How does a small protein grip a surface where leucines and a tyrosine lie among glycines, serines and charged arginines? Greasy side chains favor burial, while polar groups need partners to replace the water they lose. That is the problem posed by this largely helical site on a PIN domain-containing protein from Streptomyces.

The target sequence: MNPVAPVDVVLDDSALLALGSGNALASRLLYQAAETAAWRVHVALATLAEADRVRTGLAGHLGMLDQVVFHPLDLAAVLAASGHERSLGWCHTHHVAMPGPERPDGARVATVQPKAWDGAGVRVLDLAP

The starting minibinder, 77 residues long: QPRRLTERERAVVEEFARKVAERFDGFDAEEFVEEFELFIAFSDDPDDDESDEEVRERMERAARFLLKFVLWDLLNQ

Co-folded model of the target and the binder:
Amino acid sequence: MNPVAPVDVVLDDSALLALGSGNALASRLLYQAAETAAWRVHVALATLAEADRVRTGLAGHLGMLDQVVFHPLDLAAVLAASGHERSLGWCHTHHVAMPGPERPDGARVATVQPKAWDGAGVRVLDLAP
Amino acid sequence: QPRRLTERERAVVEEFARKVAERFDGFDAEEFVEEFELFIAFSDDPDDDESDEEVRERMERAARFLLKFVLWDLLNQ
């Protein structure tokens, strides 16, 4: 059997909040990541922190998901956000999505607000029904 | 191509949702089944030769997963 690399997706703040509301499409993405090797789901911790400030307890709830790769806000992420007009949470998700050593092709941004990523140079996975 | 629940699948999910509604005030079983149908809309079509027991296990496993997020939302308004 030839191994196939998983498709990397990173959840933005809108997707995290939708997941907290029981959104079917966001939930399905997590289900597929738990049940198959087809998807790998990423969450940037500054993004999650901002979502938790909107919906208190969300970080604790989502932190129990074993299938999620959580990315700390390291110096590289801080520098990527430096001087940027968008929020730290947006920038941290953007940083995780961009090509890098561990993911040469980057990750797709899973979102229910695809317009938030217009002109950002990232691929989008639209979770809006 | 979005798919719909088959009759066998729907019966399992409806029973599952009714049982949850017996235990949790404010849980809307009908709304859960509608949300569940969106949840499976892009899953593979089921095999024609699945037994009733196989359908039940597959549907209940998926329903338990979705339920985790739906209940968190309900209990944390």

All structures here are modelled, so every effect on binding is a prediction rather than a measurement. Each step makes a pair of edits to the baseline, the best binder so far, and they carry forward only if they improve on it.

## Step 1: E35L and A62L

Binder E35 lies against target A24 and hydrogen-bonds to its backbone, while binder A62 rests on target Y31. What happens when E35L and A62L put leucine at both positions?

The modelled interaction gets much weaker, and no reliable bound arrangement emerges. Leucine's side chain cannot make the hydrogen bond, and it may also crowd target Y31 where alanine fits.

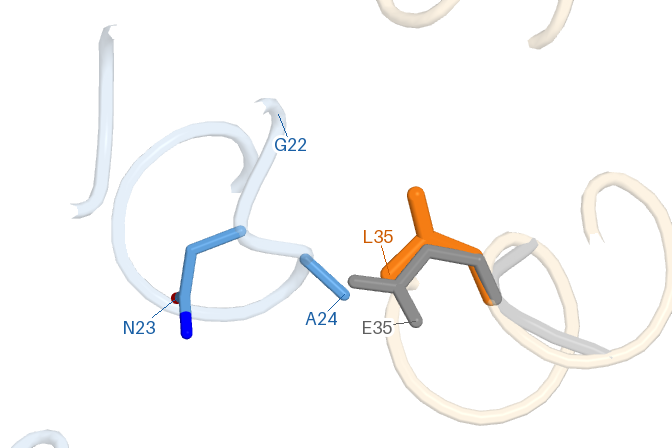
E35L overlaid on the baseline pose near target G22, N23 and A24, with the old side chain gray, the new one orange and target residues blue. Only one of the repeated predictions is pictured each time, with dashes for its possible hydrogen bonds; a bond that most other predictions lack is treated as absent in the text.

## Step 2: V55A and F69P

In the binder's third helix, V55 has no steady target contact, whereas F69 nestles among target L19, S27, H61 and L65. How do V55A and F69P fare?

Predicted binding is sharply reduced, and the binder cannot be placed with confidence. Proline removes the aromatic ring and probably distorts the helix too.

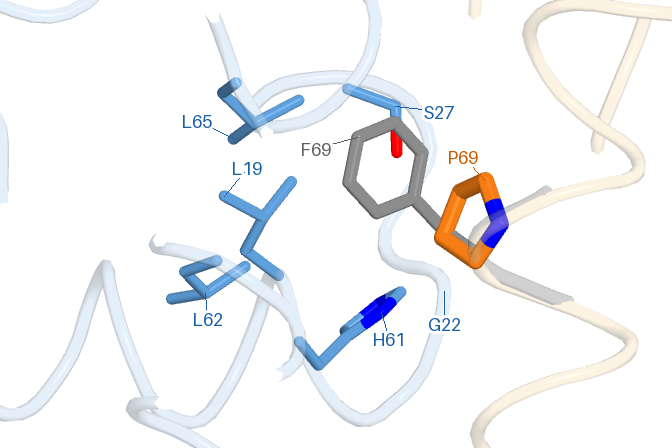
F69P overlaid on the baseline pose near target L19, S27, H61 and L65.

## Step 3: F65D and N76I

Binder F65 covers target L30 and Y31, and N76, in the binder's tail, makes a backbone hydrogen bond to target R55. What would you expect from F65D and N76I?

The pair is predicted to be very harmful, leaving the docking uncertain. Burying aspartate's charge against nonpolar side chains is a plausible cost, although N76I may contribute.

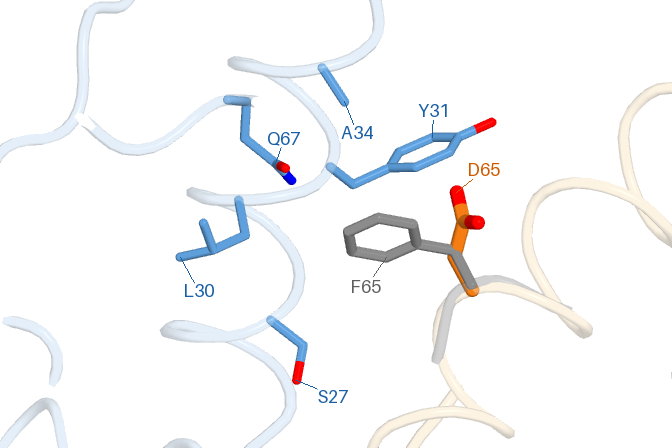
F65D overlaid on the baseline pose beside target L30 and Y31.

## Step 4: E35W and Q77D

E35W replaces the glutamate bonded to the backbone of target A24, and Q77D changes the terminal residue, which grazes target R55. What do a large ring and a new acid bring?

They are expected to hurt badly, and no convincing complex forms. Tryptophan may be too bulky for a spot beside the target's backbone.

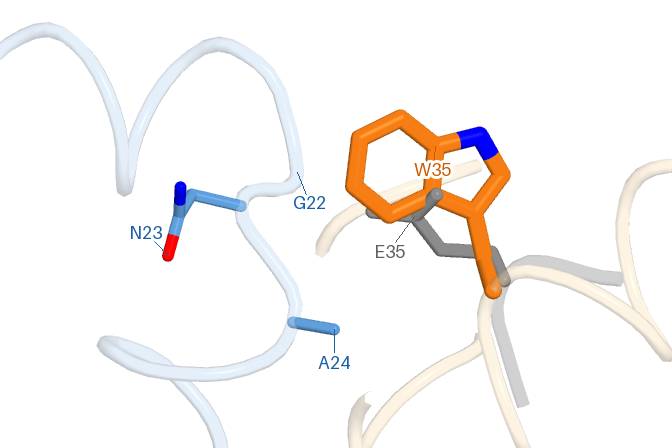
E35W beside target G22, N23 and A24.

## Step 5: E35Q and F42Y

Suppose the same glutamate at target A24 becomes an amide, E35Q, while F42Y adds a hydroxyl to a loop ring lying on target R28. Which way does the prediction move?

Predicted binding is improved, and both edits enter the baseline. Binder Q35 only brushes target A24, and binder Y42 stays on target R28. These contacts do not explain the gain, and neither edit can claim it alone.

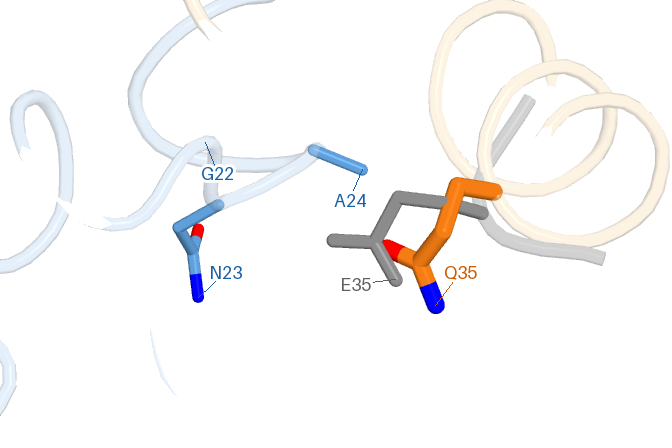
E35Q beside target G22, N23 and A24.

## Step 6: L66S and W72T

Binder L66 skims target G22, A24 and S27, while binder W72 spreads across target G20, R55, G57, L58 and H61. What follows from L66S and W72T?

The modelled interaction becomes far weaker, with no dependable placement. Threonine probably cannot cover the surface that tryptophan spans, and both new residues are less inclined to form a helix.

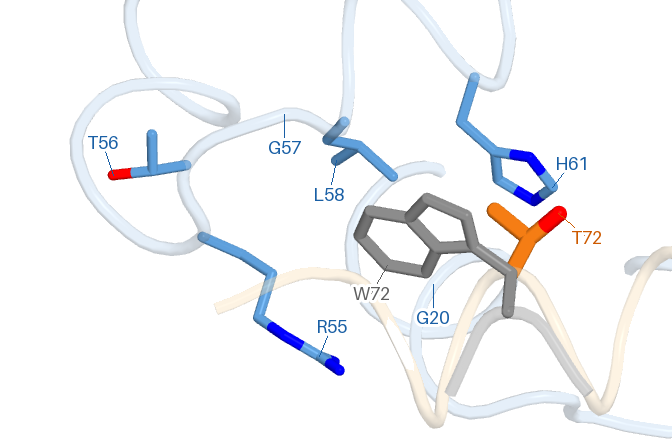
W72T overlaid on the baseline pose near target G20, R55, L58 and H61.

## Step 7: R58W and Q77D

Binder R58 just reaches target Y31, as binder Q77 does target R55. How do R58W and Q77D play out?

Predicted binding is reduced. Both new side chains remain in glancing contact, so neither ring stacking nor a salt bridge develops. The contacts leave the loss itself unexplained.

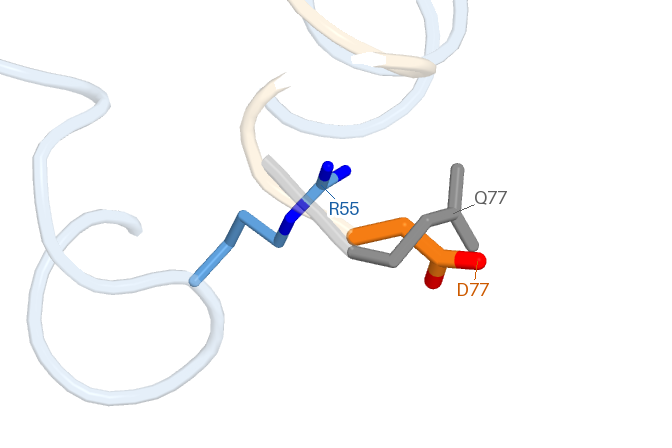
Q77D near target R55.

## Step 8: F65S and N76R

F65S replaces the ring on target L30 and Y31, and N76R alters the residue with a backbone hydrogen bond to target R55. What is your guess?

These edits are predicted to be strongly deleterious, and the binder's position becomes uncertain. Serine is uncharged, so lost nonpolar packing could account for both this result and step 3. The new arginine might also repel target R55.

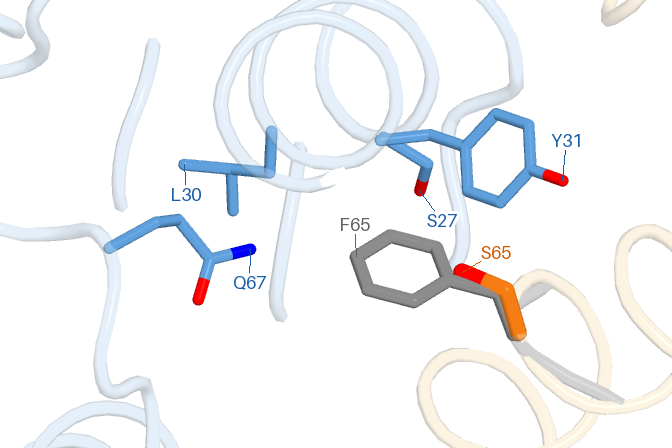
F65S overlaid on the baseline pose beside target L30 and Y31.

## Step 9: F39N and L66S

From the binder's second helix, F39 presses on target A24, S27, R28 and Y31, while binder L66 lightly meets target G22, A24 and S27. What do F39N and L66S do?

They are expected to hurt greatly, and no trustworthy pose remains. Small polar side chains probably leave this shared patch poorly covered, though the blame cannot be divided between them.

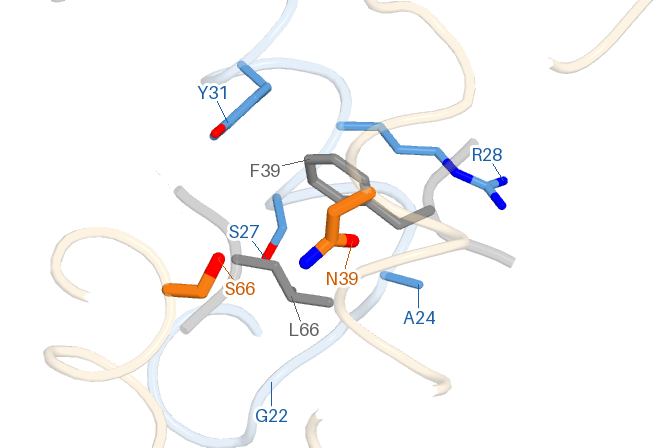
F39N and L66S near target G22, A24, S27, R28 and Y31.

## Step 10: F65Y and D73V

F65Y adds a hydroxyl to the ring on target L30 and Y31. D73V replaces an aspartate that touches target G20 and S21 and holds target R55 through a salt bridge and a backbone hydrogen bond. How does the site respond?

Predicted binding falls steeply, with no well-defined complex. Valine cannot form the salt bridge, and the hydroxyl may be buried without a partner.

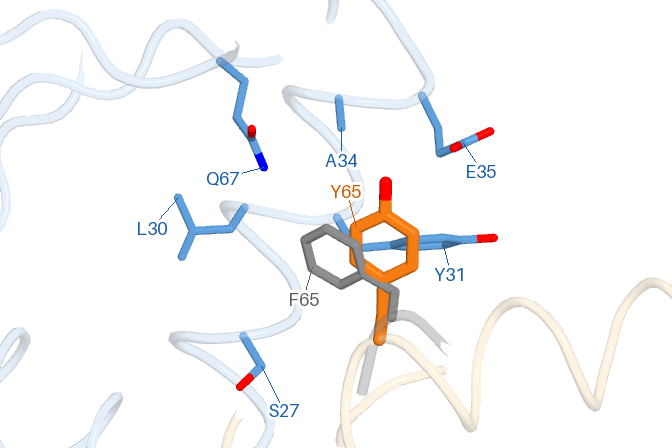
F65Y near target L30, Y31 and A34.

## Step 11: P2R and L66Y

Binder P2 has no steady target contact, and binder L66 only skims target G22, A24 and S27. What comes of P2R and L66Y?

The modelled interaction gets much stronger, and both edits join the baseline. Binder Y66 lies against target A24 and S27 and hydrogen-bonds to the backbone of target G22. Binder L38 now settles on target A24 and L25, while binder R2 merely grazes target P129. Tyrosine seems the likelier contributor, since it can both fill space and satisfy a backbone group, but it is not tested alone.

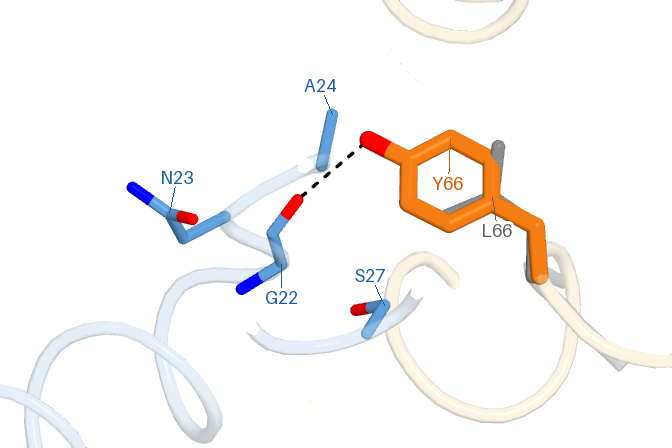
L66Y beside target G22, N23, A24 and S27.

## Step 12: I40M and Q77R

Binder I40 is at the fringe of target R28, and binder Q77 at the fringe of target R55. Where do I40M and Q77R take us?

Predicted binding is essentially unchanged, so the baseline stands. Both replacements keep the same faint contacts, which are probably too marginal to matter here.

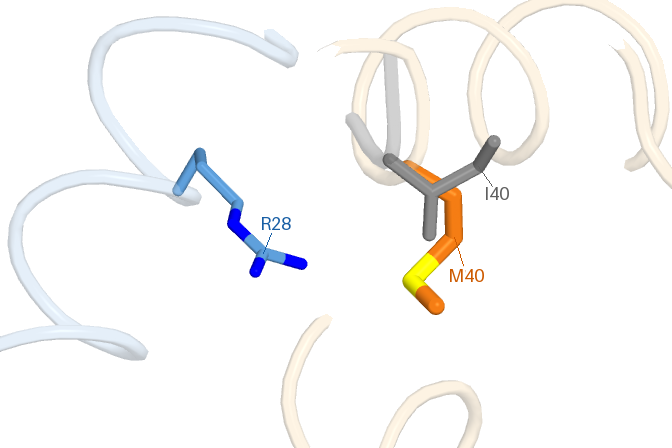
I40M near target R28.

## Step 13: I40M and F69I

Now I40M, on the edge of target R28, comes with F69I, which replaces the ring set among target L19, S27, L30, H61 and L65. What does exchanging nonpolar side chains do?

The combination is predicted to be very harmful. Binder M40 still brushes target R28, but binder I69 keeps only target L19. Because I40M is tolerated in step 12, the likely cause is isoleucine's shorter reach.

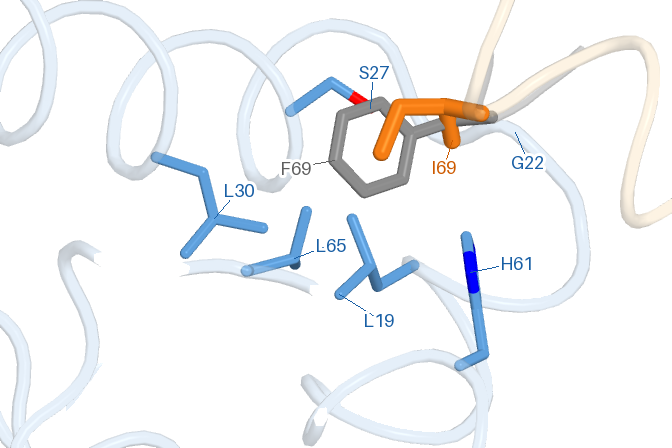
F69I among target L19, S27, L30, H61 and L65.

## Step 14: V55A and E60L

Neither V55 nor E60, in the binder's third helix, steadily touches the target. What should V55A and E60L do?

They are predicted to be about neutral and are not kept. Neither new residue engages the target. This tolerance of V55A also points to proline as the trouble in step 2.

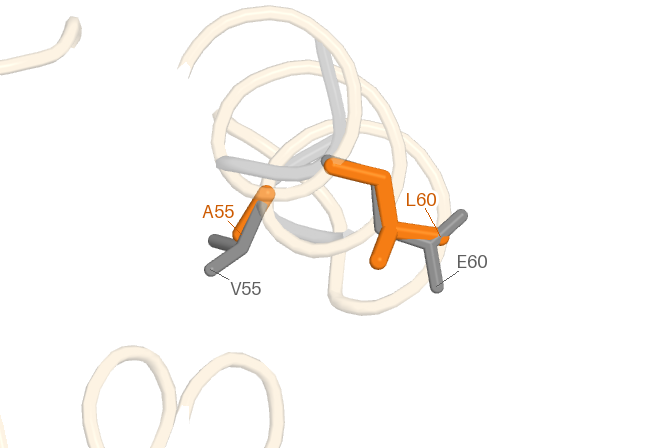
V55A and E60L, with no target residue near enough to draw.

## Step 15: D44E and K68G

Binder D44 sits in a loop without a steady target partner, and binder K68 grazes target H61 from the third helix. How about D44E and K68G?

The pair is predicted to be harmless but brings no clear gain, so the baseline stays. The contacts remain much the same. Glycine often destabilizes helices, yet this one appears to tolerate it.

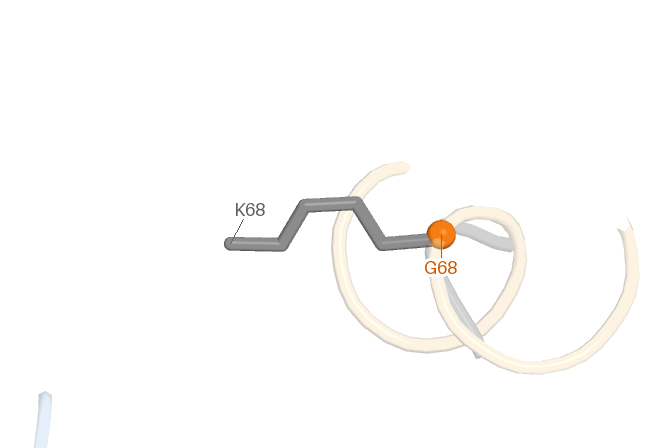
K68G, with no target residue near enough to draw.

## Step 16: L38V and W72Y

L38V shortens the side chain on target A24 and L25, and W72Y swaps the ring spanning target G20, R55, G57, L58 and H61. How do these related residues compare?

The modelled interaction gets much weaker. Both replacements keep their partners, and binder Y72 even adds hydrogen bonds to the backbone of target T56 and L58. However, binder D73 loses its packing on target G20, and binder N76 its hydrogen bond to target R55. The helix end may have shifted, a reminder that new hydrogen bonds need not mean a better fit.

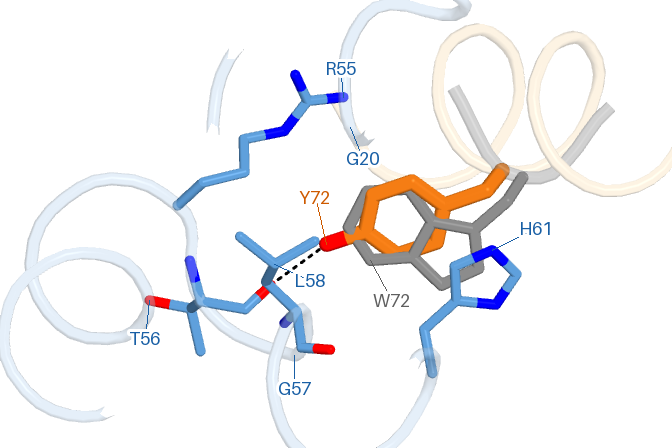
W72Y among target G20, R55, T56, G57, L58 and H61.

## Step 17: I40Q and W72N

I40Q changes a residue scarcely touching target R28, and W72N replaces the tryptophan on target G20, R55, G57, L58 and H61. What is the effect of amides here?

Predicted binding is greatly reduced, and no credible docking remains. Threonine, tyrosine and asparagine at binder position 72 all accompany large losses, suggesting that tryptophan's broad face matters, although each comes with another edit.

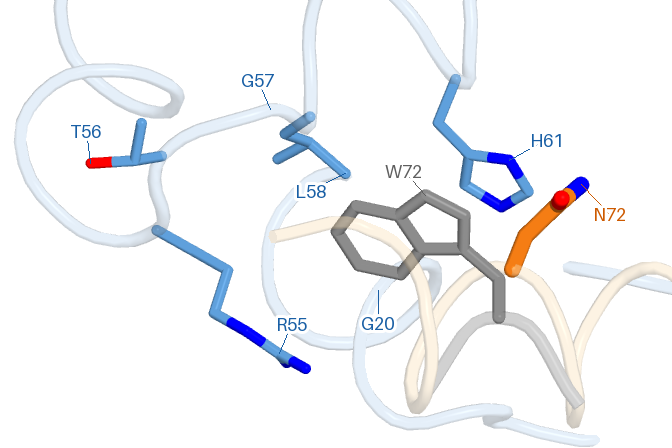
W72N overlaid on the baseline pose near target G20, R55, L58 and H61.

## Step 18: Y66L and K68Y

Binder Y66 bonds to the backbone of target G22 and rests on target A24 and S27, while binder K68 hardly meets target H61. What if Y66L and K68Y move the tyrosine along the helix?

The move is expected to hurt severely. Binder Y68 hydrogen-bonds with target H61 and lies against it and target L65, and binder Q35 gains a bond to the backbone of target G22. Yet binder L66 only skims target G22 and S27. The new contacts apparently cannot replace tyrosine at position 66, though K68Y may carry its own cost.

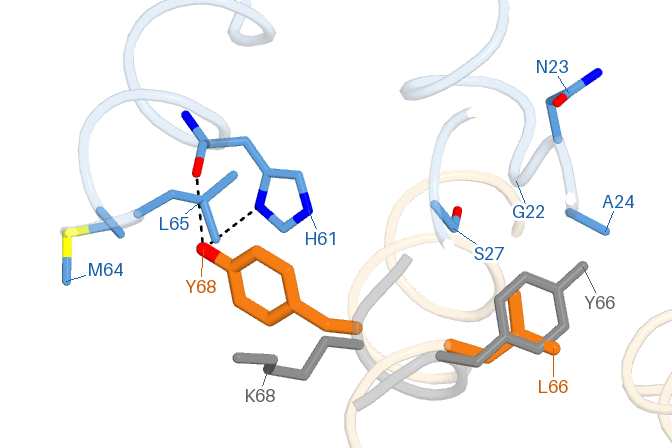
Y66L and K68Y near target G22, A24, S27, H61 and L65.

## Step 19: I40W and D73W

Binder I40 brushes target R28. Binder D73 lies on target G20 and S21, with a salt bridge and a backbone hydrogen bond to target R55. What do I40W and D73W yield?

They are predicted to be strongly deleterious. Binder W40 reaches target Y31, binder S43 gains a hydrogen bond to target R28, and binder W73 covers target G20, S21 and R55. Position 73 loses its polar links to that arginine, however, and as in step 10 the missing salt bridge is a plausible cause.

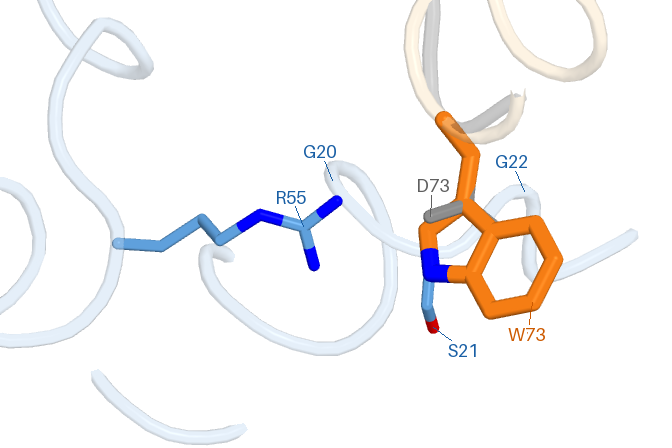
D73W beside target G20, S21, G22 and R55.

## What does this target want?

The best design comes from step 11 and carries P2R, E35Q, F42Y and L66Y. Its predicted binding is much improved over the start, and its interface is modelled with confidence.

Its sequence: QRRRLTERERAVVEEFARKVAERFDGFDAEEFVEQFELFIAYSDDPDDDESDEEVRERMERAARFYLKFVLWDLLNQ

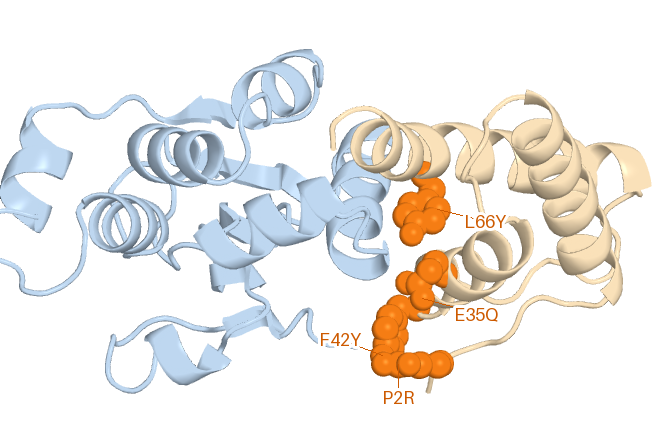
The final complex, with the target pale blue, the binder pale orange and side chains that differ from the start as orange spheres.

The predictions favor an aromatic face on the binder's third helix. That means F65 on target L30 and Y31, F69 reaching from target L19 to H61 and L65, and W72 spread over target G20 and its neighbors R55, G57, L58 and H61. At binder position 66 they favor tyrosine, which combines packing with a hydrogen bond to the backbone of target G22.

Binder L38, F39 and Y42 extend the cover over the target helix from A24 to Y31, with Y42 on target L25 in the final model. Polar contacts complete the interface: the acid of binder D73 and the backbone of binder N76 engage target R55, and binder R61 pairs with target E35. The favored design also keeps a small alanine at its position 62 and a polar glutamine at 35.

Since the edits come in pairs, these preferences are inferences. They argue against shrinking the interface rings, giving up the acid at binder position 73, or putting a large nonpolar residue at binder position 35. Binder positions 44, 55 and 60, which lack steady target contacts, appear more forgiving, but the edits tried there offer no predicted gain.